# Fitting a minibinder to a helix and loop of an OmpR/PhoB-type protein

A lone histidine stands out in this site, on a helix it shares with isoleucines, a glutamate and a glutamine. Nearby runs a loop in which two lysines flank a proline and an isoleucine. The target is a bacterial OmpR/PhoB-type domain-containing protein, and the binder is a 67-residue minibinder.

Target sequence: MAVSFFMSLENNAIKHIISEQEQYFKSFDINISHDERSDIILKETEKGLILCHSGKIVQSFNKPIKIGEIIDGFLRLKKTLLNEAAKSKALYIQNIVFSPFDMTLGMPSDMQIRLTEKERDFLLALYEAEGKTLSRSQLLQKVWEYADTVETHTLETHVYRLRQKLENIGFGKEPLVTTENGYKLVTKI

Starting binder sequence: MNEALRDFLRIMREYRRRPGGRVEVVILPNDLIRLSVTDAEGIETIYEYRNDGRRQELFLLSVRRRR

Co-folded model of the target and the binder:
Amino acid sequence: MAVSFFMSLENNAIKHIISEQEQYFKSFDINISHDERSDIILKETEKGLILCHSGKIVQSFNKPIKIGEIIDGFLRLKKTLLNEAAKSKALYIQNIVFSPFDMTLGMPSDMQIRLTEKERDFLLALYEAEGKTLSRSQLLQKVWEYADTVETHTLETHVYRLRQKLENIGFGKEPLVTTENGYKLVTKI
Amino acid sequence: MNEALRDFLRIMREYRRRPGGRVEVVILPNDLIRLSVTDAEGIETIYEYRNDGRRQELFLLSVRRRR
């Protein structure tokens, strides 16, 4: 998810210093906009800077400020916006309701089972994937941020735990299937 | 912008491009800014400036190096 922000700063030296790091910000999918109508604005205060979204302060940065702290603020905002966008959408794995924002899984009208962040991220990655299928290395990269191929049992351990949760909910057709190179979600009834 | 600000931006670009180079910028109280750059050998150079944001100017106050 990429975000764009406008710098509402009186201090032109700070503005230039941040602008010079445009490619660094862009590497985190954070774009510097020249449009004053942006929903996201970085503003100057006496004590430092504030990050605003739709007119509300979402993060304050008091001096001393490292540029990395500003990037961390944007990453927190991106996560909030992504979670809010997902909140209004229940996803369906056959008859099972997957609620990514709430991190829950279960049949309609039944008690919902809690998911860990990694279990939620794993299911969401598969759900959003083309053909609802990802390879082992793609899953390790997307969910655990491991570079390339890493020798670990982390993925298999999480699949085992997810399968236990799915068994406790109940299903007619196996929803999480092992493929030749990874895993697939079977979402259609 | 003045020569010091141009040098600040050039130093930032140079170290960010270098293999093993690191750049850190800290916006400090009292109109101060610190630029810290580290080369591949671990030698850190720390520049401190006073900023005049209205005029796009920096004024170099100190330079120090350490391992």
């Amino acid at each position: 998810m990429a975000v764009s922000f406008f710098m509402s700063l009186e201090n032109n030296a700070i503005k230039h210093i941040i602008s010079e790091q445009e490619q660094y910000f862009k590497s985190f999918d954070i774009n510097i906009s020249h449009d004053e109508r942006s929903d996201i604005i970085l503003k100057e205060t006496e004590k430092g800077l504030i990050l605003c979204h739709s007119g509300k302060i979402v993060q304050s940065f008091n001096k001393p400020i490292k540029i990395g702290e500003i990037i961390d603020g944007f990453l927190r905002l991106k996560k909030t916006l992504l979670n809010e966008a997902a909140k209004s959408k229940a996803l369906y794995i056959q008859n099972i309701v997957f609620s990514p924002f709430d991190m829950t899984l279960g049949m309609p009208s039944d008690m919902q089972i809690r998911l860990t962040e990694k279990e939620r991220d794993f299911l969401l990655a598969l759900y959003e994937a083309e053909g609802k299928t990802l390879s082992r290395s793609q899953l390790l990269q997307k969910v655990w941020e491991y570079a390339d191929t890493v020798e670990t049992h982390t993925l298999e351990t999480h699949v085992y735990r997810l399968r236990q949760k799915l068994e406790n909910i109940g299903f007619g057709k196996e929803p999480l299937v092992t493929t030749e190179n990874g895993y697939k979600l079977v979402t259609k009834i | 912008m003045n020569e010091a600000l141009r040098d600040f931006l050039r130093i930032m670009r140079e170290y960010r491009r270098r293999p093993g180079g690191r750049v850190e910028v800290v916006i400090l109280p009292n109109d101060l800014i610190r630029l810290s750059v580290t080369d591949a050998e671990g030698i850190e150079t720390i520049y401190e400036y006073r900023n005049d944001g209205r005029r796009q100017e920096l004024f170099l106050l100190s330079v120090r190096r350490r391992r």

The structures and outcomes here all come from computation, with no binding measured.

At the start, the binder's first helix lies against target A13, H16, I17, E20 and Q21. Its first strand follows the target loop, with backbone hydrogen bonds from binder V25 to target I67 and from binder I27 to target I65. Each trial modifies the best design so far and is compared with it. Substitution positions always refer to the binder.

## 1. Positions 5 and 29

The substitutions are L to T at position 5, a helix residue touching target A13, and P to K at position 29, a strand residue against target K63 and P64. The predicted effect is negative.

T5 makes no lasting contact, and K29 keeps only target K63. Threonine may be too short, or lysine a poor neighbor for another positive charge, but the pair cannot be separated.

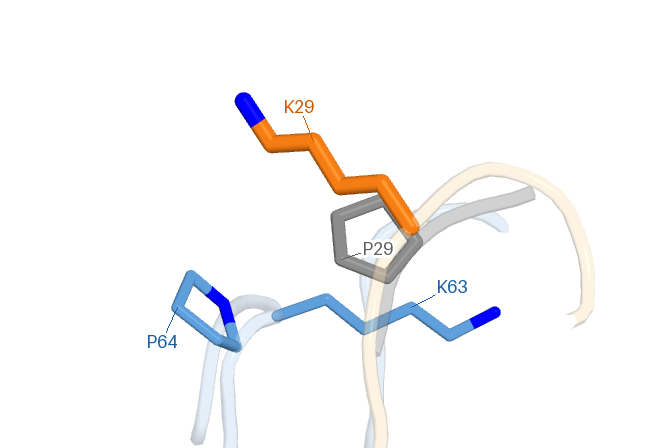
P to K at position 29 near target K63 and P64, with the old side chain gray, the new one orange and target residues blue. Each close-up shows one of several predicted models, with close polar atoms joined by dashes; only those that persist from model to model count as bonds in the text.

## 2. Positions 9 and 12

Both changes are in the helix: L to M at position 9 and M to T at position 12. L9 rests on target I17 and E20, and M12 on target E20 and Q21. The score is about level, so the starting design stays.

M9 only grazes target E20, T12 loses steady contact, and binder R13 gives up its salt bridge to target E20. New contacts, including binder I27 against target I67, may compensate.

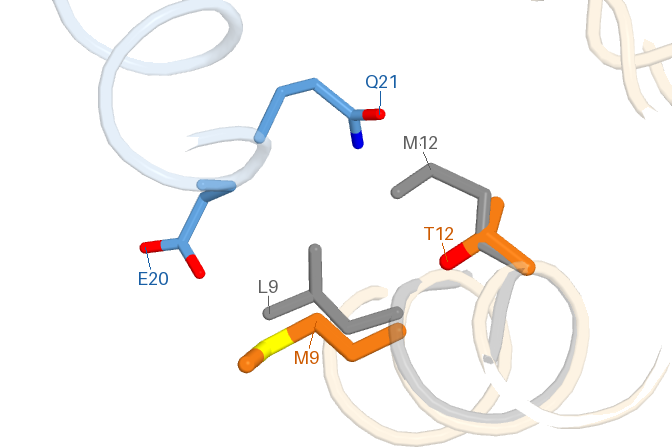
L to M at position 9 and M to T at position 12 near target E20 and Q21, with the old binder laid onto the new pose.

## 3. Positions 9 and 26

This trial combines L to N at position 9, which faces target I17 and E20, with V to L at position 26, on the strand beside target P64 and K66. The result is inferior by the score.

N9 hydrogen-bonds to target H16 and still touches E20, but leaves I17. L26 adds target I65 to its neighbors. The added contacts bring no net benefit, and it is unclear which substitution is responsible.

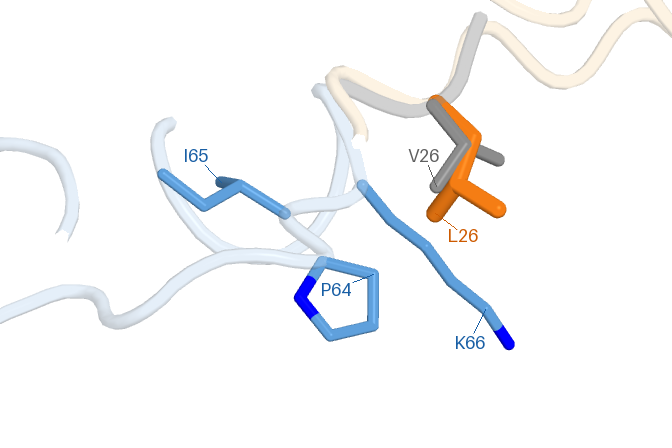
V to L at position 26, shown with target P64, I65 and K66.

## 4. Positions 9 and 13

L to N at position 9 again replaces the leucine on target I17 and E20. With it comes R to K at position 13, where the arginine forms a salt bridge with target E20. The predicted effect is neutral, and neither is kept.

N9 now hydrogen-bonds to target E20, while K13 has no stable partner. The salt bridge appears dispensable, and asparagine at position 9 is evidently tolerable in some combinations.

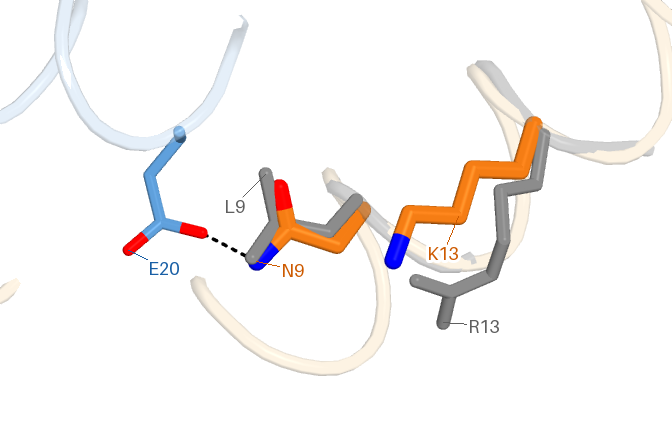
L to N at position 9 and R to K at position 13 near target E20, with the old binder overlaid on the new pose.

## 5. Position 27

The single substitution is I to Y at position 27. This strand isoleucine contacts target I14 and K63, and its backbone bonds to target I65. The predicted effect is negative.

Y27 keeps all of that, reaches target L49 and I65 with its side chain, and hydrogen-bonds to target N11 and E44. The longer contact list does not explain the decline. Possibly a large ring with a polar tip fits this mostly aliphatic patch less comfortably.

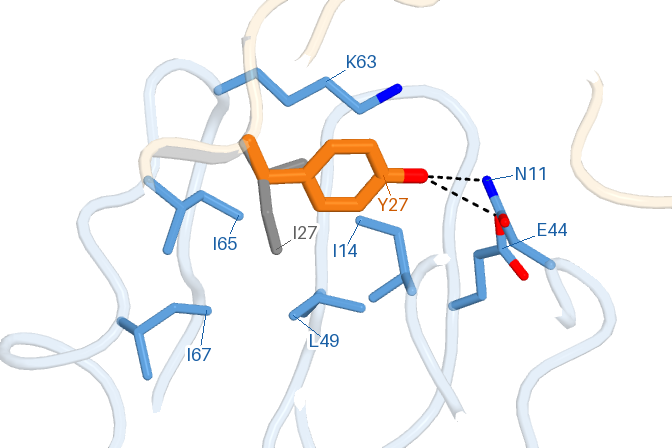
I to Y at position 27 among target N11, I14, E44, L49, K63, I65 and I67.

## 6. Positions 5 and 16

Here the helix receives L to I at position 5, next to target A13, and R to Y at position 16, where the arginine hydrogen-bonds to target Q21 and leans on target Y24. The score hardly moves, and the starting design remains.

I5 touches target A13 and H16, and Y16 keeps the bond to target Q21. Each replacement seems to preserve the main role of its position.

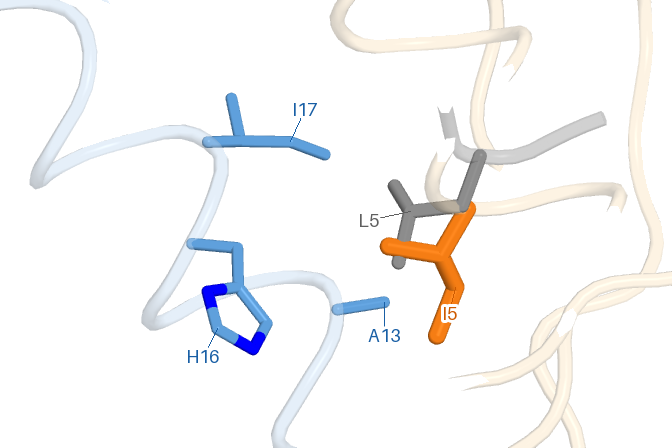
L to I at position 5 beside target A13, H16 and I17.

## 7. Positions 28 and 54

The changes are L to I at position 28, a strand residue that only brushes target K63 and P64, and R to E at position 54, a loop residue just within reach of target N12. By the score, the variant is inferior.

I28 remains marginal and E54 has no steady contact. The backbone bond from binder G53 to target N12 disappears, but it also does so in trial 6 without a penalty, so the contacts leave this result unexplained.

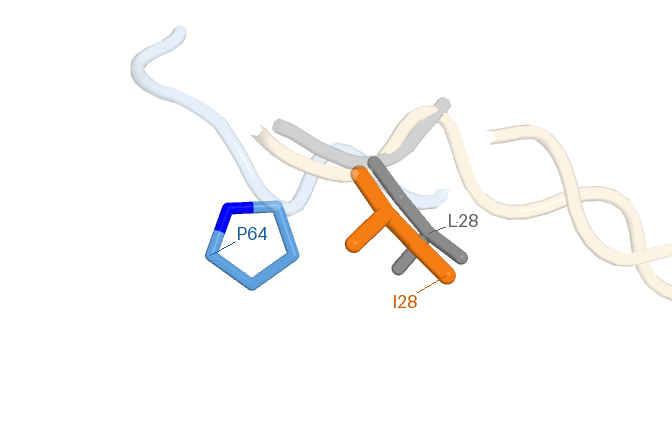
L to I at position 28 near target P64.

## 8. Positions 7 and 16

This trial pairs D to E at position 7, a helix residue with no regular target contact, with R to Q at position 16, which meets target Q21 and Y24. The predicted effect is positive, and both substitutions enter the best design so far.

E7 still has no steady partner, and Q16 retains the bond to target Q21 without touching Y24. Binder L5 and L9 gain target H16, and binder M12 gains target I17. The helix may be seating better, though neither substitution can be credited alone.

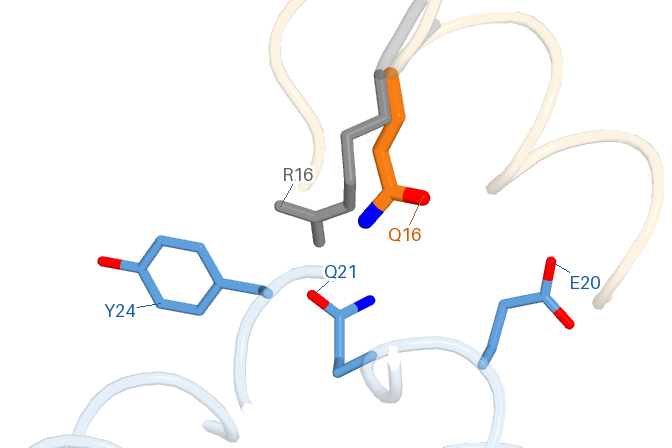
R to Q at position 16 with target E20, Q21 and Y24.

## 9. Positions 25 and 27

The strand receives V to L at position 25, against target I67, and I to V at position 27, which now contacts target I14, K63 and I67. The predicted effect is strongly negative.

Both backbone bonds survive and L25 still touches target I67, but V27 loses the isoleucine's side-chain contacts. Binder L5 and L9 also leave target H16. Underfilling at position 27 is a plausible cause, although L25 may contribute.

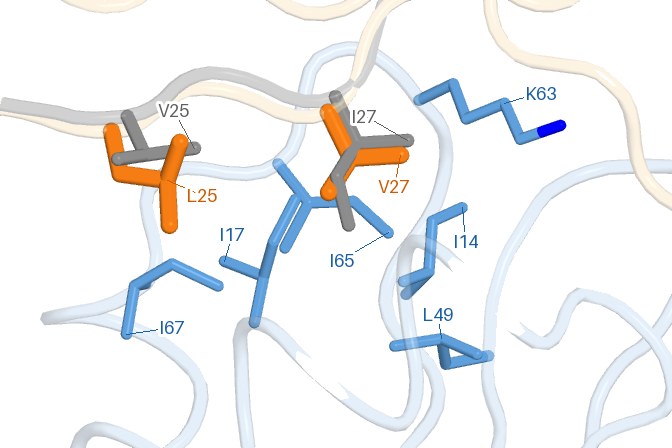
V to L at position 25 and I to V at position 27, with target I14, I17, L49, K63, I65 and I67.

## 10. Positions 8 and 24

F to Y at position 8 alters the helix ring lying on target I17. E to K at position 24 reverses the charge of a strand residue salt-bridged to target K66. The design is far inferior by the score.

The prediction cannot place the binder reliably, so there are no new contacts to read. A hydroxyl could be costly beside an isoleucine, and lysine could repel target K66. Either or both may matter.

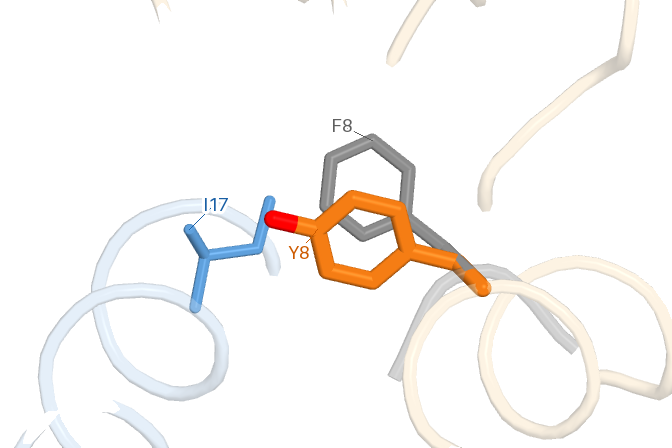
F to Y at position 8 beside target I17.

## 11. Position 1

The substitution is M to N at position 1, where the terminal methionine touches target H16. The predicted effect is negligible, and methionine stays.

N1 makes no persistent contact. Chain ends are often mobile, so this one probably contributes little.

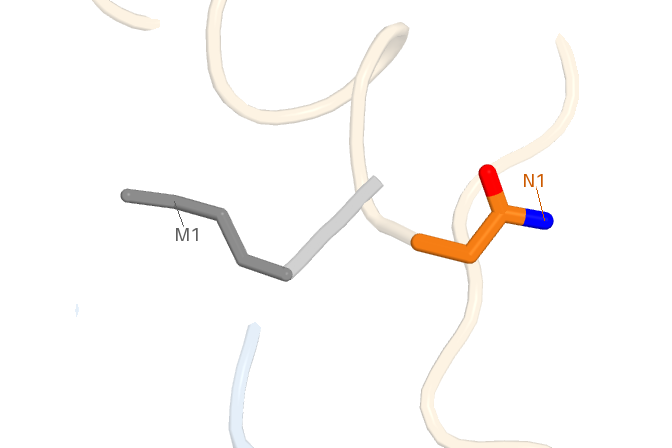
M to N at position 1, with the old binder laid onto the new pose and no target residue close enough to draw.

## 12. Position 12

Next is M to K at position 12, where the methionine now lies against target I17 and E20. A large negative effect is predicted.

K12 only skims target E20 and Q21, while binder L9 loses target H16 and I17 and binder L5 loses target A13. Since threonine was tolerated in trial 2, losing methionine is unlikely to be the whole explanation. A charge near the helix's hydrophobic contacts may be the problem, even with a glutamate nearby.

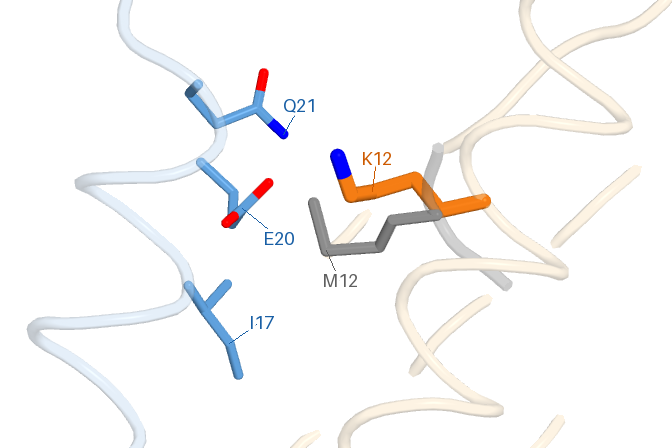
M to K at position 12 near target I17, E20 and Q21.

## 13. Position 51

On the third strand, N to W at position 51 replaces a residue that now makes only slight contact with target N11, A13 and I14. The variant is superior by the score and becomes the best design so far.

W51 lies across target N11, N12 and A13, and binder V25 gains target I17. The broad indole ring probably covers the start of the target helix in a way a small polar side chain cannot.

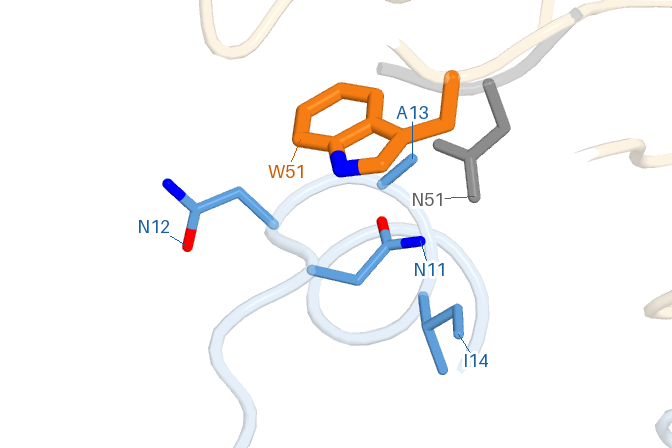
N to W at position 51 with target N11, N12, A13 and I14.

## 14. Positions 9 and 56

The substitutions are L to V at position 9, now against target H16 and I17, and Q to H at position 56, a fourth-strand residue hydrogen-bonded to target N12. The predicted effect is sharply negative.

H56 keeps that bond, but V9 touches only target E20. Binder L5 loses target A13, and binder M12 loses target I17. Valine branches close to the backbone and suits helices poorly, which might disturb this face, though H56 is not cleared.

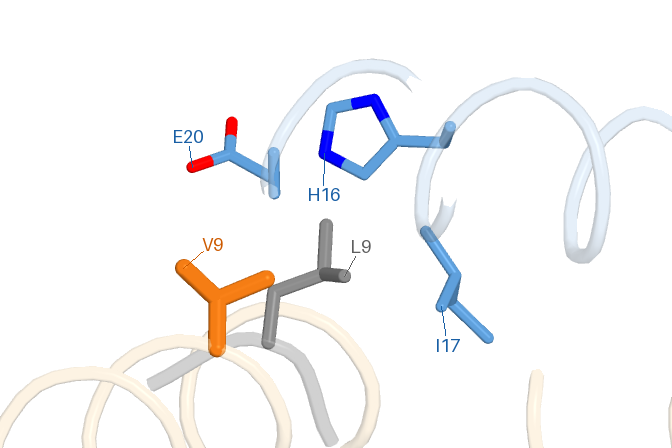
L to V at position 9 near target H16, I17 and E20.

## 15. Position 51

W to S at position 51 replaces the ring covering target N11, N12 and A13. By the score, this is inferior by a wide margin.

S51 hydrogen-bonds to target N11, and binder G53 regains its backbone bond to target N12. These apparently cannot replace the ring's coverage, which agrees with trial 13.

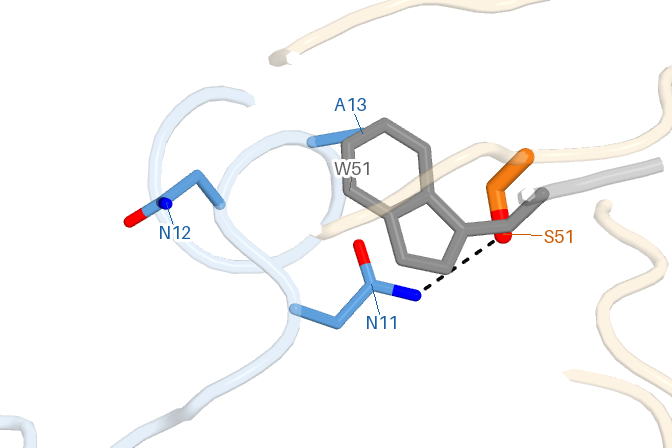
W to S at position 51 beside target N11, N12 and A13.

## 16. Position 27

I to A at position 27 trims the side chain contacting target I14, K63 and I67 to a methyl group. The predicted effect is heavily negative.

No trustworthy binding pose emerges. As the only substitution, it suggests that this side chain anchors the strand.

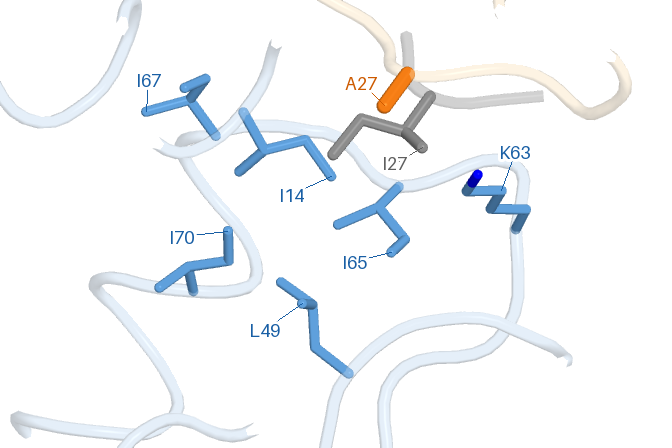
I to A at position 27 with target I14, L49, K63, I65, I67 and I70.

## 17. Positions 24 and 27

E to A at position 24 changes the salt-bridge partner of target K66. It comes with I to V at position 27, against target I14, K63 and I67. The result is much inferior by the score.

A24 loses steady contact. V27 keeps target I14 and the backbone bond to I65, but loses K63 and I67. Both valine variants fare badly, which fits a need for isoleucine's reach, although neither isolates it.

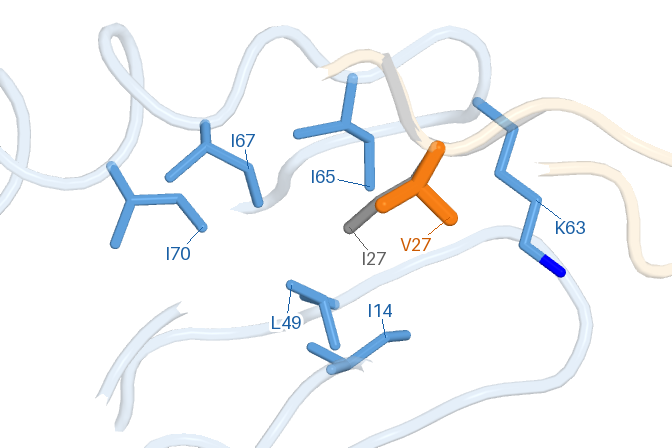
I to V at position 27 with target I14, L49, K63, I65, I67 and I70.

## The resulting design

The best overall is the design from trial 13, carrying D to E at position 7, R to Q at position 16 and N to W at position 51. It is far superior to the start by the score, with a confidently predicted interface.

Final binder sequence: MNEALREFLRIMREYQRRPGGRVEVVILPNDLIRLSVTDAEGIETIYEYRWDGRRQELFLLSVRRRR

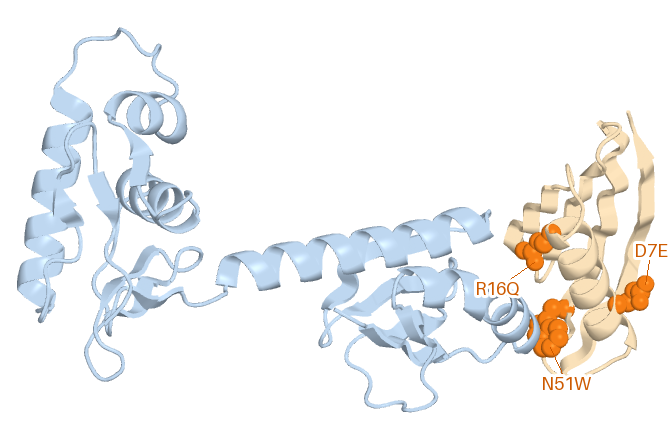
The whole final complex, with the target pale blue, the binder pale orange and the side chains that differ from the start as orange spheres.

## What this target wants from a binder

The predictions favor a strand whose backbone bonds to target I65 and I67, with isoleucine at binder position 27 against target I14, K63 and I67. Every smaller or larger replacement tried there fares worse. At binder position 51, they favor tryptophan's broad ring over a small polar residue to cover target N11, N12 and A13.

The favored helix presents hydrophobic L5, F8, L9 and M12 to target A13, H16 and I17. It tolerates some variation, but lysine at position 12 is best avoided. On evidence from paired substitutions only, the predictions also favor E7 with Q16, keeping F8 and the E24 salt bridge to target K66, and avoiding valine at position 9.

Binder M1 and the R13 salt bridge seem to matter less. Across this site, well-fitted hydrophobic side chains are predicted to help more than extra hydrogen bonds.